# Mutations in a minibinder against a glutathione-specific gamma-glutamylcyclotransferase

The target was the glutathione-specific gamma-glutamylcyclotransferase from Rhodobacterales.

Target sequence: MWVFGYGSLMWNPGFAFTEKKIAKLSDYHRSFCMRSIHHRGTVADPGLVLALDALDGASCDGLAYQVAGAQADQVLGYLRERELISSAYVEAVLPITLRDGQSVQAVTYVMDVGHPQYCGHLTLDEQAGIIATAIGGRGPNDEYLHNTAAHLHELGIADGDLDWLSHRVRKLV

Starting binder sequence: QSVVEQVADLLTPEDRALHLELAQQFADASDPSDDKPYALYFITLSELPADPDATPELKALLREAIEEAQAEHERRKRAAQ

The predicted pose of the binder on its target:
């Protein structure tokens, strides 16, 4: 069984795996398309956090984890508890491409566009303005952005939108 | 004891205050054209399960609270048609 991580699963998987490889998911992008009113913002000044948002022709580079067959049910139970209780995400099994060109089916969690947190219409400029100023219980929204962009860079994973946002937000603060 | 109160009993003081405030605003909402009280309450319920201190018991109660809020929101929308 393969699991695809685009965010916190990449540095905190929380499950045992036999392999970890860079992979590409087609027709989704990593996007600040979720409002946060608790962790990275407040009710008065909402912040933004990342999700996988469907976008034809886009792609998202992330990590593919291989899970042994004997552990698959336990890991799926763990992931569902971690990702689905909030109902902000939807479980999907999607094709991903490993760097050797191999295509595999992977479990991942994508944005529910019907959820009240969804705000996929924001431009990168609008996202930058929100991220530059929002602060929540887990800290400033811009720290979340900059730390995520730094982690992706350390993993050798390119994300042009996050690089642009990180640069833009540093100029606004 | 309501699911709102059961959730509150398992939260930190800071999260409890926010939860109870937004739950009360949703409970007091009477304008079927104003989705804001529902949206704020629902967003808070969706973020709390990702809290590192969230126990399986709290996550189960939050799921129940989400289902209850969705059902009440749908009931209010249908009554307004």
């Amino acid at each position: 069984m393969w699991v695809f991580g685009y965010g916190s699963l990449m540095w905190n998987p929380g499950f045992a795996f036999t392999e970890k490889k860079i992979a590409k998911l087609s027709d989704y992008h990593r996007s600040f398309c979720m409002r946060s009113i608790h962790h990275r913002g407040t009710v008065a000044d909402p912040g933004l956090v990342l999700a996988l948002d469907a976008l034809d022709g886009a792609s998202c580079d992330g990590l593919a984890y291989q899970v042994a067959g004997a552990q698959a049910d336990q890991v799926l139970g763990y992931l569902r508890e971690r990702e689905l209780i909030s109902s902000a995400y939807v479980e999907a099994v999607l094709p991903i491409t490993l760097r050797d060109g191999q295509s595999v089916q992977a479990v991942t969690y994508v944005m529910d566009v019907g959820h009240p947190q969804y705000c996929g219409h924001l431009t990168l400029d609008e996202q930058a303005g929100i991220i530059a100023t929002a602060i929540g219980g887990r800290g400033p929204n811009d720290e979340y952005l900059h730390n995520t962009a730094a982690h992706l860079h350390e993993l050798g994973i390119a994300d042009g939108d996050l690089d642009w946002l990180s640069h833009r937000v540093r100029k606004l603060v | 004891q309501s699911v709102v109160e059961q959730v509150a009993d398992l939260l930190t003081p800071e999260d409890r205050a926010l939860h109870l405030e937004l739950a009360q605003q949703f409970a007091d909402a009477s304008d079927p054209s104003d989705d804001k009280p529902y949206a704020l309450y629902f967003i808070t319920l969706s973020e709390l399960p990702a809290d590192p201190d969230a126990t399986p018991e709290l996550k189960a109660l939050l799921r129940e609270a989400i289902e209850e809020a969705q059902a009440e929101h749908e009931r209010r929308k249908r009554a307004a048609q």

All structures and binding outcomes here were predicted by a computer model rather than measured.

1. K59E, in helix 4 of the binder, was predicted to weaken binding relative to the starting design. Lys59 had rested against target Ile85, probably through the hydrocarbon part of its side chain, and with glutamate there the binder could not be placed reliably. A shorter, negatively charged side chain may suit this spot poorly, especially with target Glu81 nearby. The starting design remained the current lead.

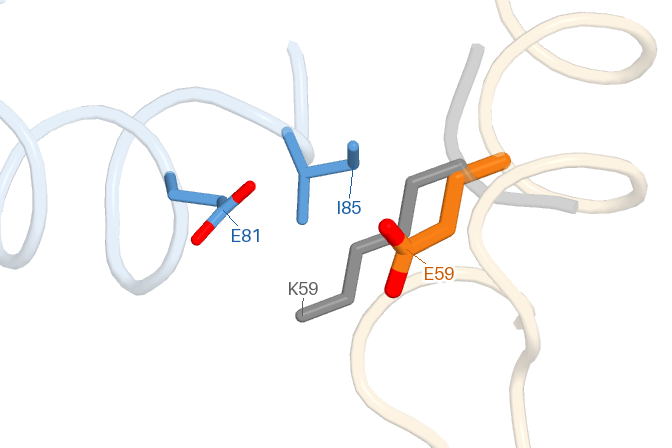
K59E beside target Glu81 and Ile85, with the old side chain in gray, the new one in orange and target residues in blue. In every panel, a dashed line is a polar contact in that particular model; the discussion ignores those that don't recur across predictions.

2. E47I, in helix 3, gave a large predicted loss and was dropped. Glu47 had hydrogen-bonded to target Ser36 and to the backbone of target Ile37, His38 and His39, while also lying against Ser36 and His38. A carboxylate is well suited to accepting hydrogen bonds from the backbone amides of a loop. Isoleucine's side chain can accept none, which probably explains why the mutant had no well-defined binding mode.

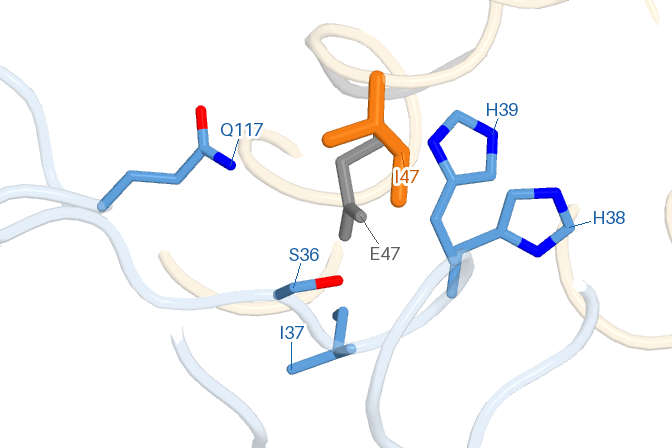
E47I laid onto the earlier design's pose, with target Ser36 to His39 and Gln117.

3. With P49A, also in helix 3, the modelled interaction got much stronger. Pro49 had touched target Ile85, whereas alanine reached both Ile85 and Ser86. In the following binder loop, Asp51 came against target His39 and Asp53 formed a salt bridge with target Arg138, although binder Leu48 lost contact with target His38. Proline restricts the backbone and lacks an amide hydrogen, so replacing it may have let the helix end and loop settle more closely on the target. This mutant became the current lead.

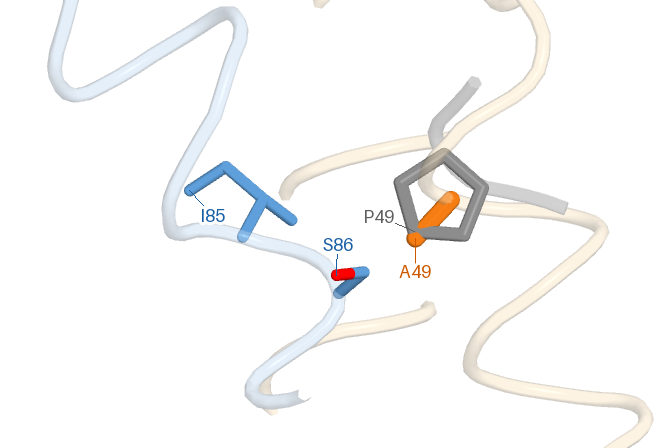
P49A with target Ile85 and Ser86.

4. Predicted affinity decreased with T12N, in a binder loop. Neither threonine nor asparagine made lasting contact with the target, so the contacts did not explain the result. The current lead kept Thr12.

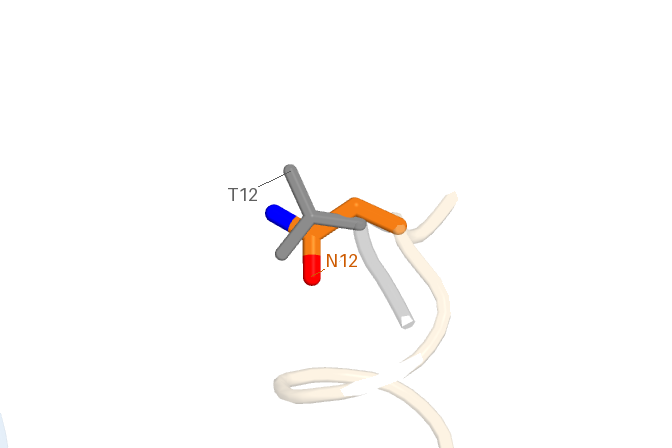
T12N, with no target residue near enough to be drawn.

5. The mutant combining T12N with D15P, in helix 2, was expected to be a stronger binder. Asp15 had hydrogen-bonded to target His38, and proline lay against that residue instead, while Asn12 still had no steady partner on the target. Binder Asp51 gained a hydrogen bond to target His39, and binder Pro52 met target Arg138. Since T12N alone had been a predicted loss, the comparison pointed to Pro15, at least in the presence of Asn12. Its rigid ring may have steadied this part of the helix. Both mutations joined P49A in the current lead.

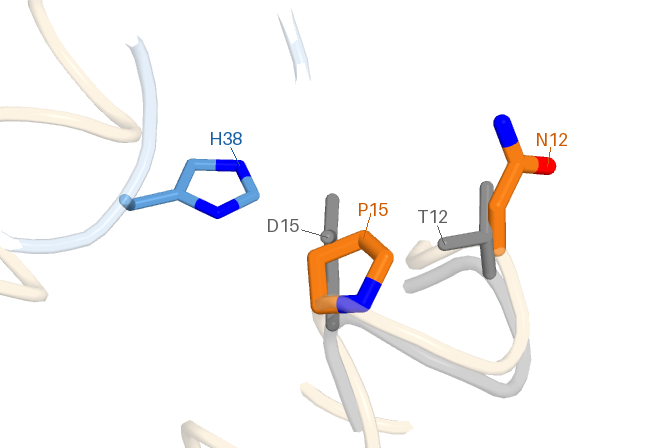
D15P and T12N, with target His38.

6. E47Y was predicted to weaken binding greatly and was not kept. In the current lead, Glu47 still held the target loop from Ser36 to His39, but the tyrosine mutant yielded no dependable arrangement of the complex. Tyrosine can form hydrogen bonds, yet a hydroxyl on a bulky ring presumably could not reproduce the charge and geometry of the carboxylate.

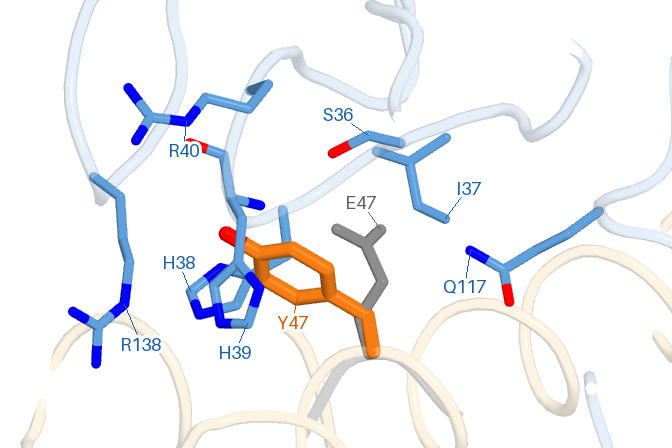
E47Y superimposed on the earlier design's pose, with target Ser36 to Arg40, Gln117 and Arg138.

7. F42V, in helix 3, left predicted affinity essentially unchanged. Phe42 had spread across target Ser87, His115 and Pro116, while the smaller valine reached only Pro116. The hydrogen bond from binder Asp51 to target His39 also disappeared. This suggested that the ring's extra reach added little and that a modest hydrophobic contact with target Pro116 could suffice. The current lead retained Phe42.

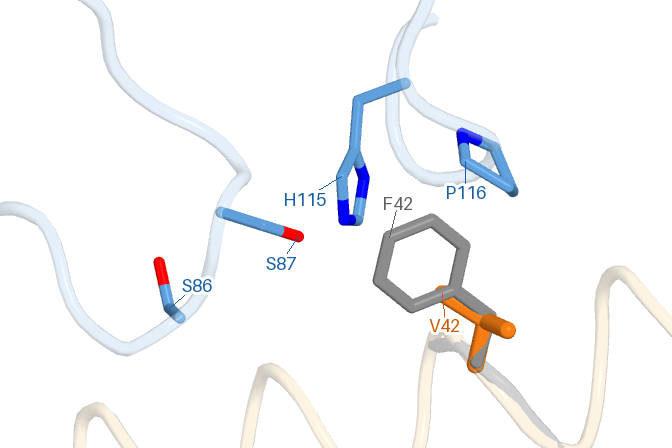
F42V with target Ser86, Ser87, His115 and Pro116.

8. Pairing E47L with the loop mutation D51E made the modelled interaction much weaker, and neither was carried forward. Glu47 had supplied its hydrogen bonds to the target loop, and Asp51 had both hydrogen-bonded to target His39 and formed a salt bridge with target Arg138. The mutant's position on the target was uncertain. Given mutants 2 and 6, removing Glu47 could have been enough to cause this, but the effect of lengthening residue 51 could not be separated out.

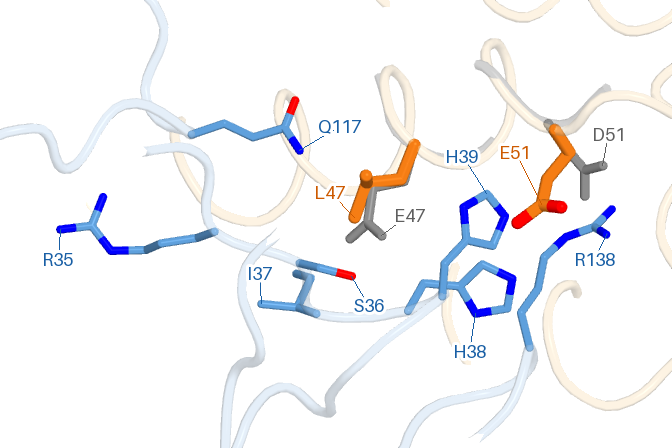
E47L and D51E laid onto the earlier design's pose, with target Arg35 to His39, Gln117 and Arg138.

9. K59Y sharply decreased predicted affinity. Tyrosine leaned on target Ile85 as lysine had, and binder Asp51 lost its hydrogen bond to target His39. That bond had also vanished in mutant 7 without a predicted cost, so the contacts did not account for the size of the change. The missing positive charge near target Glu81, or the bulk of the ring, may have mattered. Lys59 stayed.

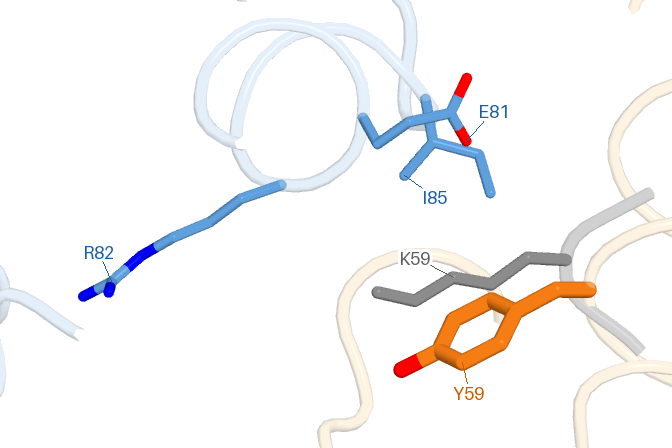
K59Y with target Glu81, Arg82 and Ile85.

10. S46R, in helix 3, brought a large predicted loss and was set aside. Ser46 had sat against target Ser86, hydrogen-bonding to its backbone and to target His115. With arginine, the model found no convincing placement for the binder. Serine appeared to bridge these two target loops at close range, in a space probably too tight for a long, charged side chain.

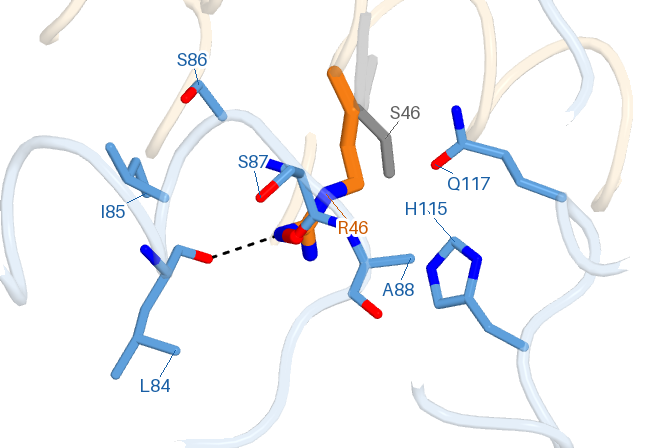
S46R with target Leu84 to Ala88, His115 and Gln117.

11. The S46H mutant was expected to be a far weaker binder than the current lead. It gave up the serine that linked target Ser86 and His115, and its bound orientation was unresolved. Histidine is shorter than arginine and can donate or accept hydrogen bonds, so the two results together suggested that polarity was not enough and that small size mattered. Ser46 was retained.

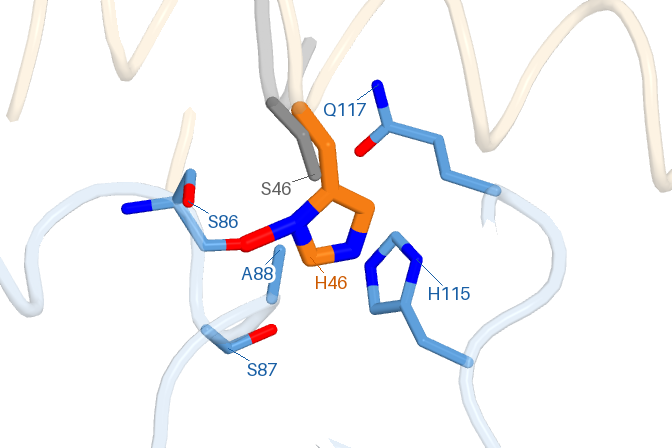
S46H with target Ser86 to Ala88, His115 and Gln117.

12. D51Q was predicted to weaken binding substantially. Aspartate had rested on target His39, hydrogen-bonded to it and formed a salt bridge with target Arg138. Glutamine hydrogen-bonded to both residues but, being neutral, could not keep the salt bridge, and binder Pro52 also lost contact with that arginine. The charge pairing therefore seemed more valuable than hydrogen bonding alone. The current lead kept Asp51.

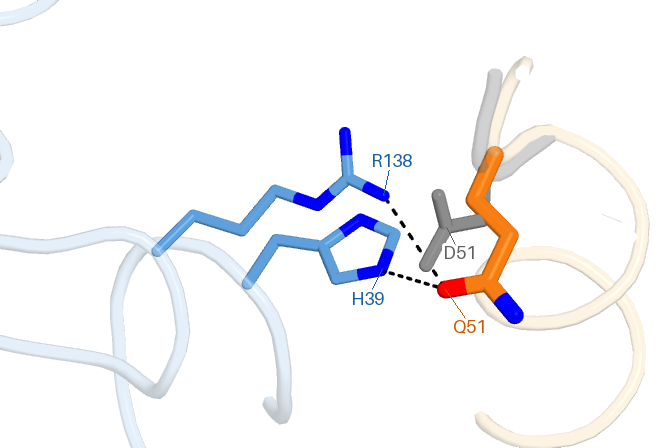
D51Q with target His39 and Arg138.

13. Together, P15D and K59R made the modelled interaction far weaker. Asp15 regained its hydrogen bond to target His38 in place of proline's packing, Arg59 kept the contact with target Ile85, and binder Asp51 lost its hydrogen bond to target His39. This sequence amounted to mutant 4 with K59R added, so removing Pro15 could explain much of the predicted loss, and arginine's share remained unclear. Neither mutation was adopted.

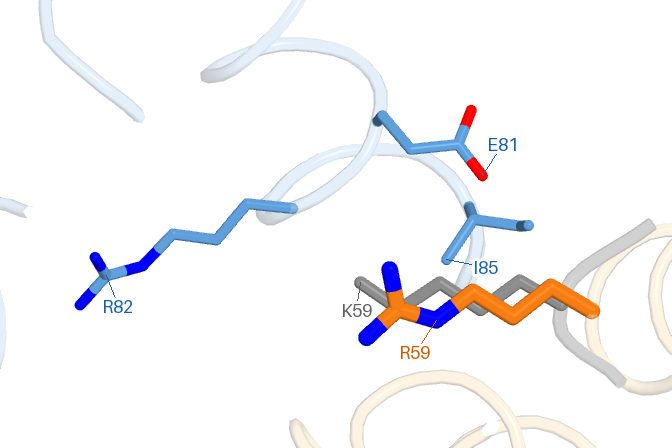
K59R with target Glu81, Arg82 and Ile85.

14. T44G, in helix 3, increased predicted affinity. Thr44 had only grazed target Ile37, and glycine made similarly faint contact with target Ile37 and His38. The clearer changes lay elsewhere: binder Leu18 met target Val43, binder Glu47 added packing against target His39, and binder Leu48 returned to target His38. In exchange, binder Pro15 eased away from target His38, binder Asp51 lost its hydrogen bond to target His39, and binder Pro52 left target Arg138. Glycine usually costs a helix some stability, but removing the branched side chain may have let this one sit better against the target loop. This mutant became the current lead.

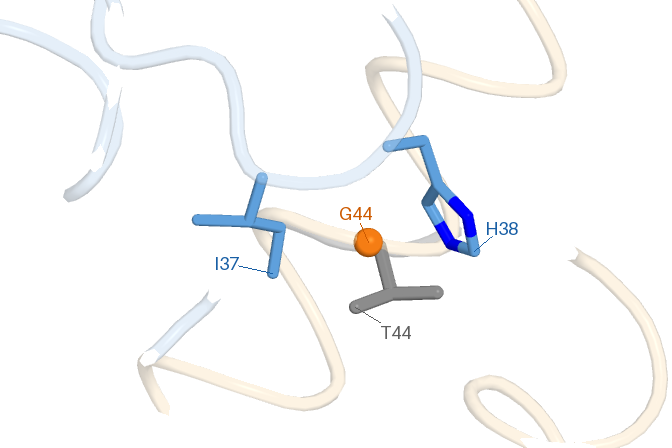
T44G with target Ile37 and His38.

15. P15Y combined with D51Q gave a predicted loss. Pro15 had merely brushed target His38, whereas tyrosine lay against target His38, His39 and Gly137. Gln51 touched target His39 and hydrogen-bonded to it and to target Arg138, but aspartate's salt bridge was gone. The missing charge was a plausible cause, as in mutant 12, although tyrosine's own effect was not isolated. Despite the broader contacts, neither mutation was kept.

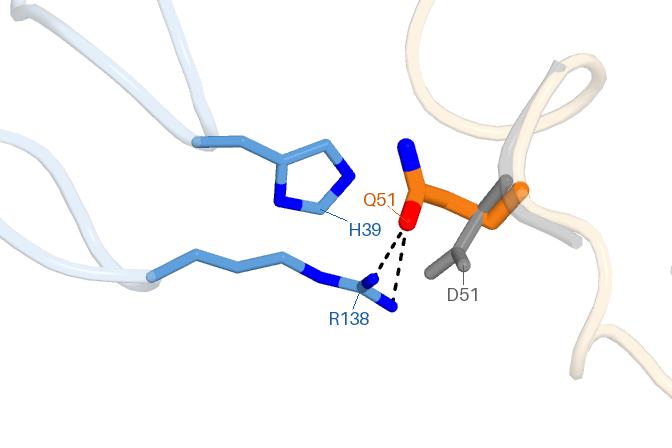
The D51Q mutation of mutant 15, with target His39 and Arg138.

The best design overall was mutant 14, which carried T12N, D15P, T44G and P49A. It was predicted to bind much more strongly than the starting design, and its interface was modelled with confidence.

Final binder sequence: QSVVEQVADLLNPEPRALHLELAQQFADASDPSDDKPYALYFIGLSELAADPDATPELKALLREAIEEAQAEHERRKRAAQ

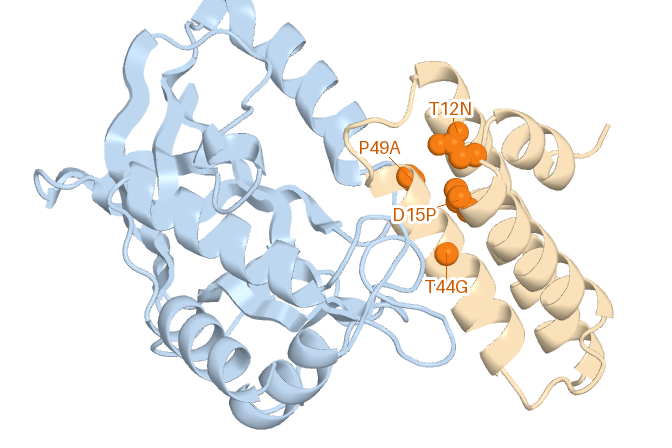
The whole final complex, with the target in pale blue, the binder in pale orange and the side chains that differ from the start as orange spheres.

Against this target, the predictions favored an interface carried by binder helix 3, with two polar anchors. One was glutamate at position 47, hydrogen-bonded to the target loop from Ser36 to His39. The other was a small serine at 46, bridging target Ser86 and His115. Hydrophobic side chains surrounded them: binder Leu18 and Leu40 on target Val43, binder Leu48 on target His38, and binder Ile43 on target Ile37, Pro116 and Gln117. None of those four was mutated, while nearby binder position 42 accepted either phenylalanine or valine.

The predictions also favored glycine at binder position 44, alanine at 49 and proline at 15, possibly because they improved the fit of other residues. Asn12 was carried along with no evidence of a benefit of its own. Target Arg138 was best met by a negative charge at binder position 51, with binder Asp53 also pairing with it. At binder position 59, beside target Ile85, lysine was preferred to glutamate or tyrosine.

The changes to avoid, by these predictions, were hydrophobic or aromatic replacements for binder Glu47, bulky residues at 46, proline at 49 and a neutral amide at 51, even where that amide offered additional hydrogen bonding.